# Substitutions at a nanobody interface with TsaE

## The starting design

The starting design, a 113-residue nanobody, was modelled against the tRNA threonylcarbamoyladenosine biosynthesis protein TsaE from an Actinomycetales bacterium. All structures and binding outcomes were computed, and none was tested experimentally.

Target sequence: MQIKSPEAMQALGKRIGAELKVGDVVALVGPLGAGKTELTKGIAAAFGIEEVTSPTFVIARSYRSNPPLIHMDAYRLLAGANPLFELEDLDLDAEKAITVIEWGGELVEKISNQYLEIQINRDSDIREVSIVGHGSRWQGFSI

Starting nanobody: EVQLVESGGGVVQPGGSLRLSCVASRIDFSTVIMAWYRQTPGNQRDWLATITSNGNTLYADSVKGRFTVSRDNAKNTVYLQMNSLRPEDTALYYCRDQLYFYWGQGTLVTVSS

Computed backbone of the complex, before any changes:
């Protein structure tokens, strides 16, 4: 699908957020500046969260919503000294939250074998967004 | 803009080895995470291996134990050492920078007797 503005990216995020349930994991895949944080803002808005910031100085940020929202930056985790150990040390309670992972391509399967993958292309001012379901939870999912 | 150039592909028999290289330019290579992918016709590109700026590595289960990714920051080069090659490893192999998602042109690996 084509997304033509930051506002449209947030609207897509809100539509996706409305379909999310406790324990769901969403991996956002795209280059720097693709709109991953704008999409995350839309997802968070579906849960009444109005202020989402990039977890630039932390690996993961939890938001007090119902269910809780975990926002994670996997690129920053991978760039650290021992990424797999640090992932395990975070002790994420993903089964009781909704988890959104920016840069999630390599690490998402360490967290869940059932996840929604959202790919954002940045070849022009128009973003091409692809949504791929992984596992039986997402079988037949479309938006 | 970033340029990535893969090389080292060729024809090899099953059980053989190849070493792929990817030379990067116009990027701050020593600070960027690099990855290898491969693609067969009609399919999307599959992730194989990632190497961080600090030298940490991650591998897809399909290649773990057979493939080794490494980097030489002085030469702006990432390598993929491929051992115990199988016919199903036949593909076009790409490197990609994991920050800006620039791709190389790919290098073809054919594993056949």
């Amino acid at each position: 699908m084509q997304i033509k503005s930051p506002e449209a990216m947030q609207a897509l995020g809100k539509r996706i957020g409305a379909e999310l349930k406790v324990g769901d994991v969403v991996a956002l895949v795209g280059p720097l500046g693709a709109g991953k944080t704008e999409l995350t803002k839309g997802i968070a808005a579906a849960f009444g969260i109005e202020e989402v910031t990039s977890p630039t100085f932390v690996i993961a940020r939890s938001y007090r919503s119902n269910p809780p929202l975990i926002h994670m930056d996997a690129y920053r985790l991978l760039a650290g000294a021992n990424p797999l150990f640090e992932l395990e040390d975070l002790d994420l309670d993903a089964e009781k939250a909704i988890t959104v992972i920016e840069w999630g391509g390599e690490l998402v399967e360490k967290i869940s074998n059932q996840y929604l993958e959202i790919q954002i292309n940045r070849d022009s001012d128009i973003r091409e967004v692809s949504i791929v379901g992984h596992g039986s939870r997402w079988q037949g999912f479309s938006i | 803009e970033v340029q990535l150039v893969e090389s080292g592909g060729g024809v090899v028999q099953p059980g053989g080895s190849l070493r792929l290289s990817c030379v990067a330019s116009r990027i701050d290579f020593s600070t960027v995470i690099m990855a290898w992918y491969r693609q067969t016709p009609g399919n999307q590109r599959d992730w194989l291996a990632t190497i961080t700026s600090n030298g940490n590595t991650l591998y897809a289960d399909s290649v773990k134990g057979r493939f080794t990714v490494s980097r030489d920051n002085a030469k702006n080069t990432v390598y993929l050492q491929m051992n115990s090659l199988r016919p199903e490893d036949t593909a076009l192999y790409y490197c990609r920078d994991q920050l800006y998602f620039y791709w190389g042109q790919g290098t073809l690996v054919t594993v056949s007797s």

Numbering is sequential along each chain rather than by an antibody scheme. The nanobody's CDR1 and CDR2 lay along the target's Tyr75 to Leu84, while CDR3 covered target residues Val29 to Leu32 and Trp103. The target's Glu106 met the binder's Trp47, Thr50 and Gln98. Each step made substitutions in the template, the best binder up to that point, and was compared with it.

## Contacts across the three CDRs

The first step was N56D+L99E. In CDR2, Asn56 had hydrogen-bonded to the target's Gly80 and Ala81 backbone and touched Pro83. In CDR3, Leu99 had rested against the target's Leu32, Tyr75 and Trp103, with a backbone hydrogen bond to Leu32. Predicted engagement of the target waned sharply, and no reliable complex emerged. Burying a carboxylate among those hydrophobic side chains was a likely cost.

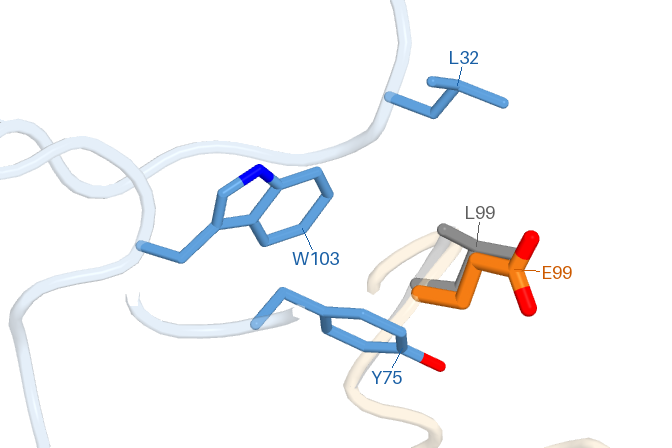
L99E overlaid on the earlier pose near Leu32, Tyr75 and Trp103, with the old side chain gray, the new one orange and target residues blue. Only one of the repeated predictions is pictured each time, with dashes for its possible hydrogen bonds; the text follows the consensus of the predictions, so the two can differ.

Next came V32I+I33M+N56Y. In CDR1, Val32 had grazed the target's Tyr75, while Ile33 had contacted Tyr75, Leu78 and Ala79 and made a backbone hydrogen bond to Tyr75. Asn56 had bonded to the Gly80 loop. The variant gained predicted affinity and became the template. Met33 and Tyr56 kept the nonpolar contacts but not the hydrogen bonds, Ile32 stayed peripheral, and the binder's Leu58 reached the target's Glu106. Better surface fit may have outweighed the lost bonds, though no substitution could be credited alone.

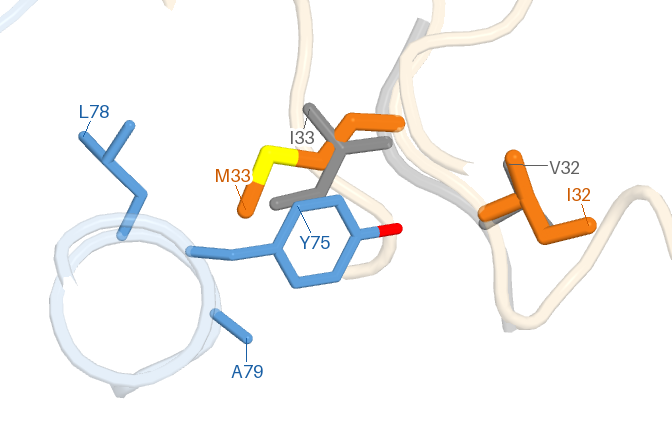
I33M and V32I beside the target's Tyr75, Leu78 and Ala79.

M33P+Y56N then replaced the methionine lying on the target's Tyr75, Leu78 and Ala79 and the tyrosine on its Pro83. The binder's modelled grip was greatly loosened, leaving no dependable placement. Asn56 had been tolerated at the start, so suspicion fell on proline, which is short and constrains the backbone.

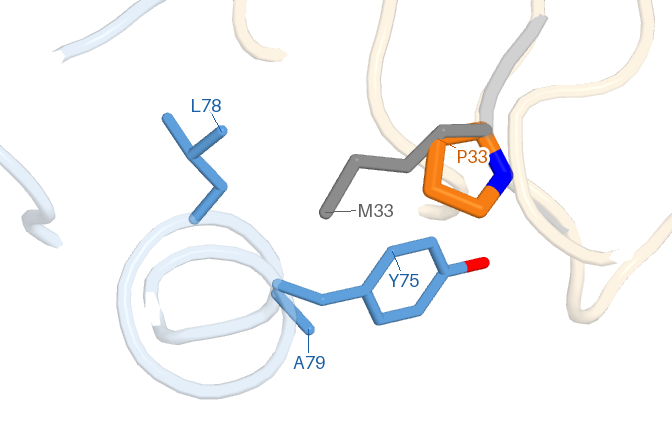
M33P superimposed on the earlier pose, with the target's Tyr75, Leu78 and Ala79.

In L58Y+Y100G+F101H, the outgoing Leu58 had touched the target's Glu106, Tyr100 its Leu32, and Phe101 its Val29, Gly30, Pro31 and Trp103. Computed engagement fell steeply, with no credible binding geometry. CDR3 had lost hydrophobic surface and position 58 had grown bulkier, and either could have been responsible.

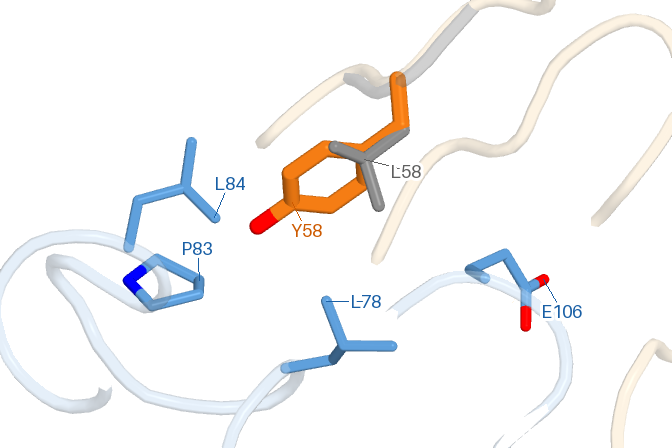
L58Y placed on the earlier pose among the target's Leu78, Pro83, Leu84 and Glu106.

I32M+Y56H+F101N changed the binder's light contact with Tyr75, its ring on Pro83 and its ring between Pro31 and Trp103. The variant lost much of its predicted affinity and could not be placed with confidence. A small polar amide probably covered the target's nonpolar Val29 and Trp103 patch poorly.

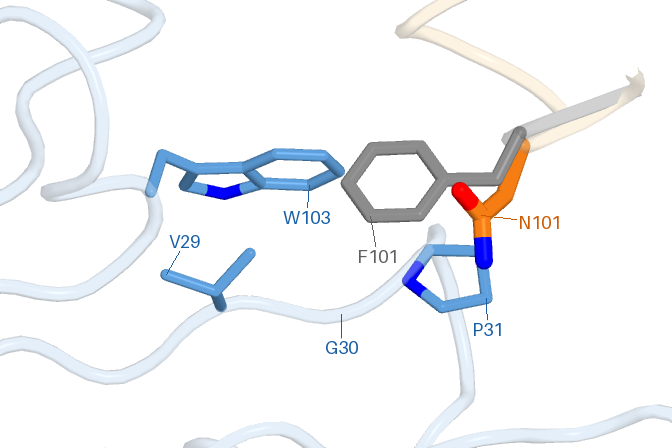
F101N overlaid on the earlier pose beside the target's Val29, Gly30, Pro31 and Trp103.

## Around the target's Leu78 and Glu106

CDR2 was altered by T52F+L58H, where Thr52 had met the target's Leu78 and Leu58 its Glu106. The predicted hold was much weakened, and the complex was left uncertain. The two rings may have crowded a surface that had accommodated smaller side chains.

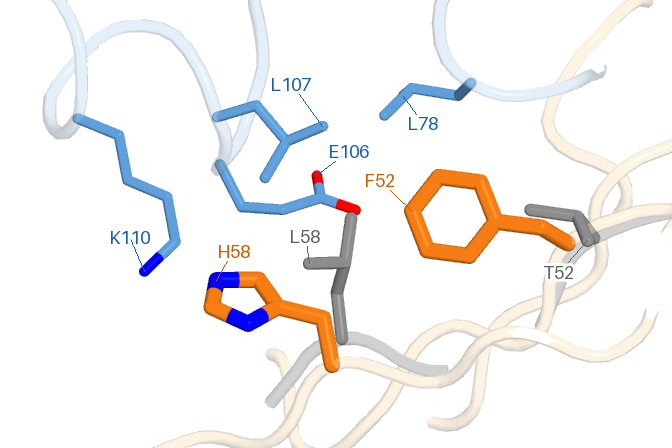
T52F and L58H with the target's Leu78, Glu106, Leu107 and Lys110.

T50S+L99I modified the threonine hydrogen-bonded to the target's Glu106 and the leucine against its Leu32, Tyr75 and Trp103. Modelled engagement waned. Both new residues kept their predecessors' contacts, although the binder's Met33 lost the target's Ala79. The contacts offered little explanation for the decline.

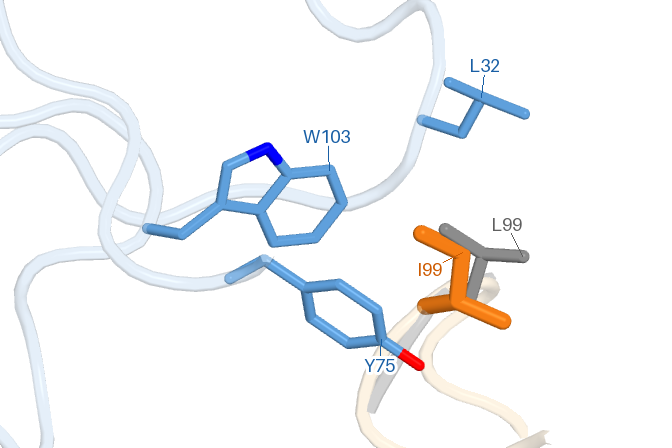
L99I against the target's Leu32, Tyr75 and Trp103.

The following step was I32D+N54Y+Y56V. The binder's Ile32 had brushed the target's Tyr75, Asn54 had hydrogen-bonded to the Ala79 backbone, and Tyr56 had covered Pro83. The variant lost predicted affinity. Asp32 remained marginal, Tyr54 traded the hydrogen bond for contact with Ala79, Gly80 and Ala81, and Val56 still reached Pro83. The smaller valine or the added charge may have been the cost.

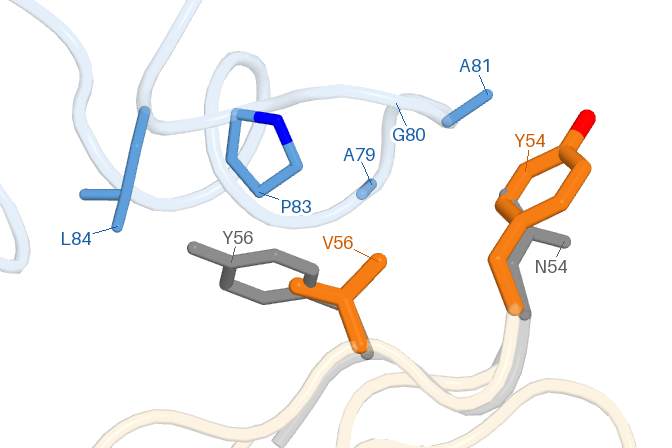
N54Y and Y56V along the target's Ala79, Gly80, Ala81, Pro83 and Leu84.

With M33I+S53G+Q98E, the binder exchanged its methionine on Tyr75, Leu78 and Ala79, a serine with no steady partner, and the glutamine hydrogen-bonded to Glu106. Its computed grip was loosened. Ile33 regained the backbone bond to Tyr75 but missed Ala79, and Gly53 stayed free. Glu98 touched the target's Trp103 and made a backbone hydrogen bond to it, but sat close to Glu106. Repulsion between the carboxylates plausibly disturbed the site, since the binder's Thr50 and Leu58 also lost packing against Glu106, and Leu99 against Trp103.

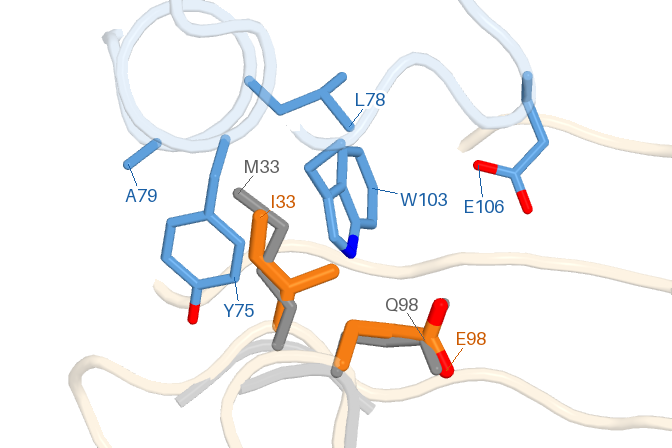
M33I and Q98E with the target's Tyr75, Leu78, Ala79, Trp103 and Glu106.

## The Tyr75 and Trp103 surfaces

M33D+T52V+F101L replaced two residues touching the target's Leu78 and the phenylalanine beside its Trp103. Predicted engagement dropped markedly, and no trustworthy arrangement was found. Aspartate seemed ill suited to the nonpolar Leu78 and Ala79, though losing the ring at 101 may also have mattered.

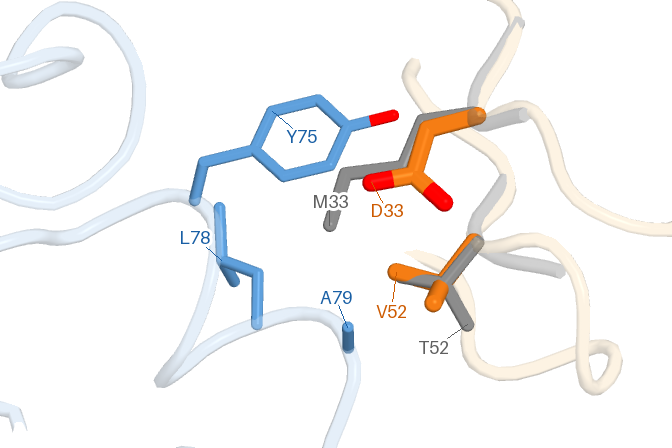
M33D and T52V laid onto the earlier pose near the target's Tyr75, Leu78 and Ala79.

M33V+L99D changed two binder residues that had both leaned on the target's Tyr75. The variant suffered a large loss of expected affinity and had no well-defined position. As with glutamate earlier, an acid at 99 probably conflicted with its hydrophobic surroundings, and valine offered less reach than methionine.

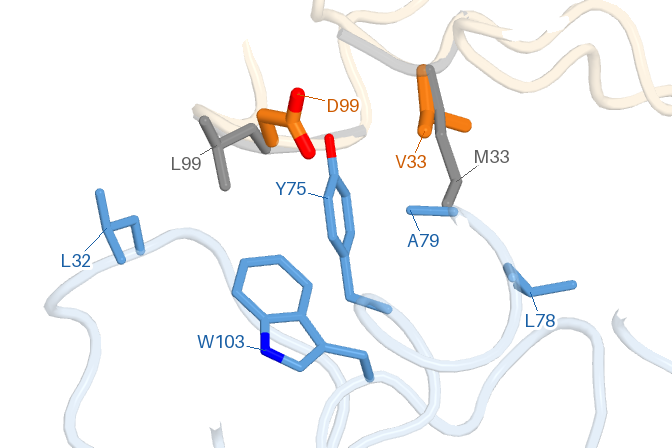
L99D and M33V overlaid on the earlier pose, with the target's Leu32, Tyr75, Leu78, Ala79 and Trp103.

M33F+T52F+F101S again altered both neighbours of the target's Leu78 and the ring over its Val29 to Pro31. The modelled grip was severely weakened, without a convincing complex. Two phenylalanines may have competed for room, while serine would have left the Trp103 patch exposed.

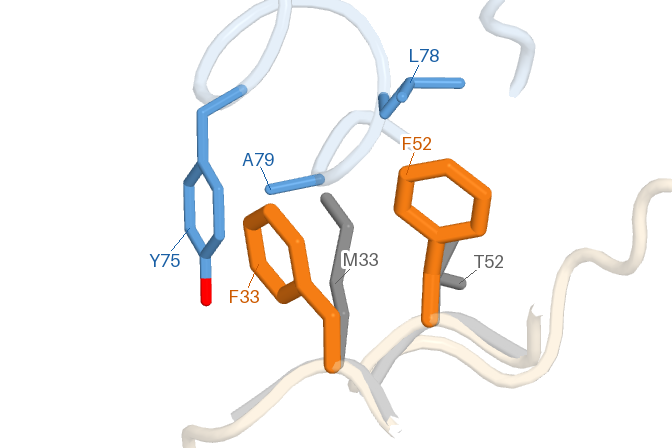
M33F and T52F superimposed on the earlier pose at the target's Tyr75, Leu78 and Ala79.

## The Gly80 loop and the CDR3 edge

In T52N+N54I, Thr52 had contacted the target's Leu78 and Asn54 had bonded to its Ala79 backbone. Predicted engagement intensified, and this variant became the template. Asn52 hydrogen-bonded to the backbone of Leu78 and Gly80 and touched Ala79, while Ile54 settled against Ala81. The binder's Tyr56 gained the target's Asn82, whereas Met33 lost Ala79 and Thr50 kept only its hydrogen bond to Glu106. An amide suits exposed backbone, and moving it from 54 to 52 may have anchored the loop better, although neither change was tested alone.

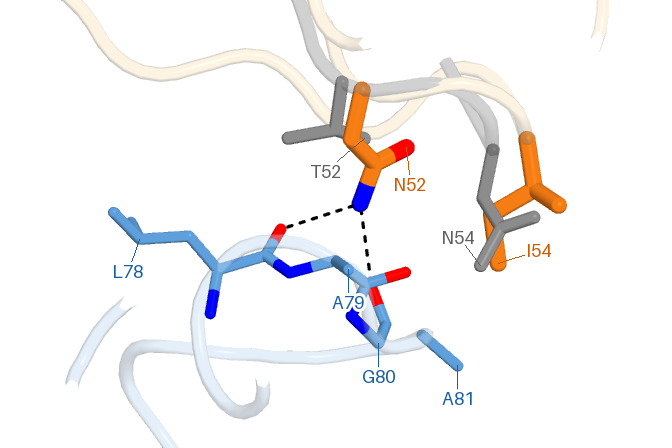
T52N and N54I beside the target's Leu78, Ala79, Gly80 and Ala81.

S53G+Y100S replaced a serine without a lasting contact and a tyrosine that now only skimmed the target's Pro31 and Leu32. The variant lost predicted affinity heavily, and its placement became unreliable. Such sparse contacts did not explain this. Gly53 had allowed a complex earlier, so Tyr100 may have supported the shape of CDR3.

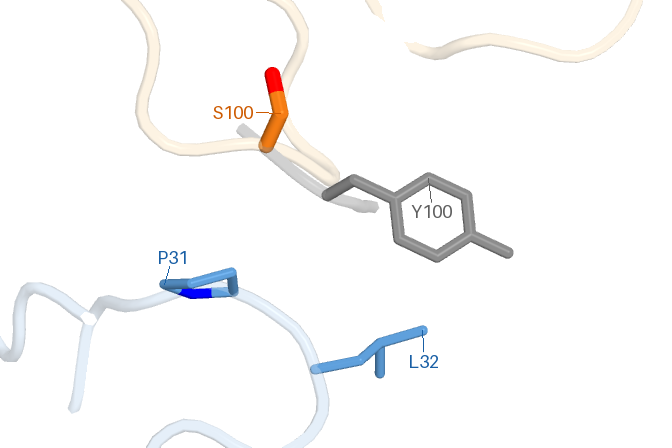
Y100S near the target's Pro31 and Leu32.

N52L+Y100T removed the amide bonded to the target's Leu78 and Gly80, together with the tyrosine near its Leu32. The binder's computed hold was greatly reduced, with no secure orientation. Leucine's side chain cannot form those bonds, but the loss of Tyr100 may have sufficed.

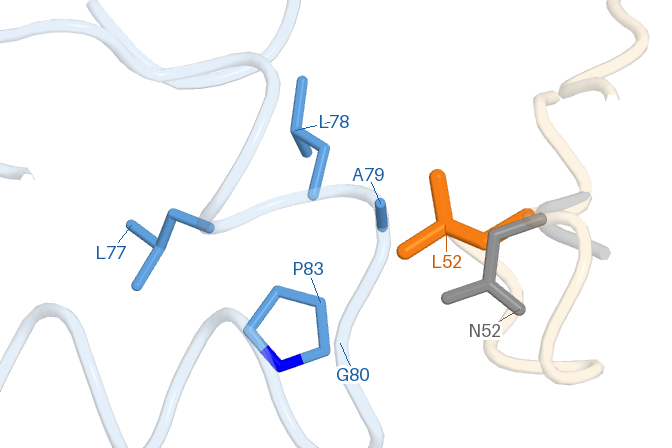
N52L placed on the earlier pose among the target's Leu77, Leu78, Ala79, Gly80 and Pro83.

N52G+L58F+Y100R changed the same amide and tyrosine, plus the leucine touching the target's Leu84 and Glu106. Modelled engagement waned drastically, and no credible complex remained. Missing hydrogen bonds, crowding at 58 and an altered CDR3 were all possible causes.

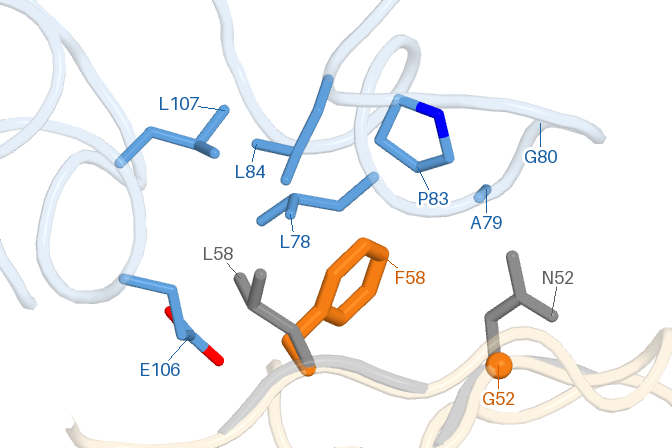
L58F and N52G overlaid on the earlier pose, with the target's Leu78, Ala79, Gly80, Pro83, Leu84, Glu106 and Leu107.

## The resulting interface

The best design carried V32I+I33M+T52N+N54I+N56Y. It was predicted to bind far better than the start, with a moderately confident interface.

Final nanobody: EVQLVESGGGVVQPGGSLRLSCVASRIDFSTIMMAWYRQTPGNQRDWLATINSIGYTLYADSVKGRFTVSRDNAKNTVYLQMNSLRPEDTALYYCRDQLYFYWGQGTLVTVSS

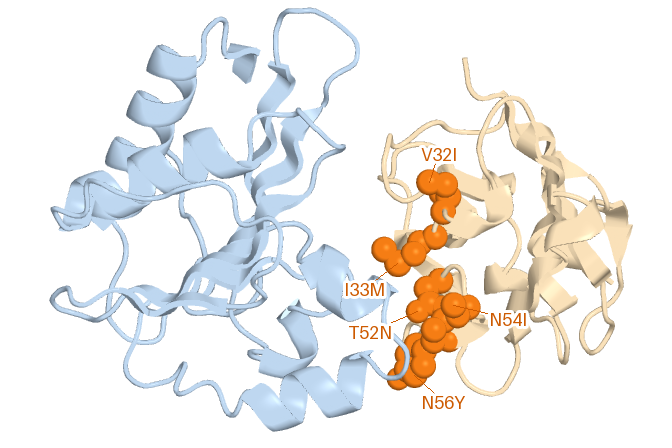
The final complex, with the target pale blue, the binder pale orange and side chains differing from the start as orange spheres.

Because substitutions always came in groups, preferences at single positions remained inferences. The predictions favored hydrophobic cover for the target's Val29 to Leu32, Tyr75, Leu78 and Trp103, supplied by the binder's Met33, Leu99 and Phe101, with Tyr100 retained alongside. Along the Gly80 loop they favored an amide at 52 for backbone hydrogen bonds, with Ile54 on Ala81 and Tyr56 on Asn82 and Pro83. The target's Glu106 was best met by neutral hydrogen-bond donors, Thr50 and Gln98, flanked by Trp47 and Leu58. They disfavored variants with acids at binder positions 33, 98 or 99, rings at 52 or 58, or any tested replacement of Tyr100 or Phe101.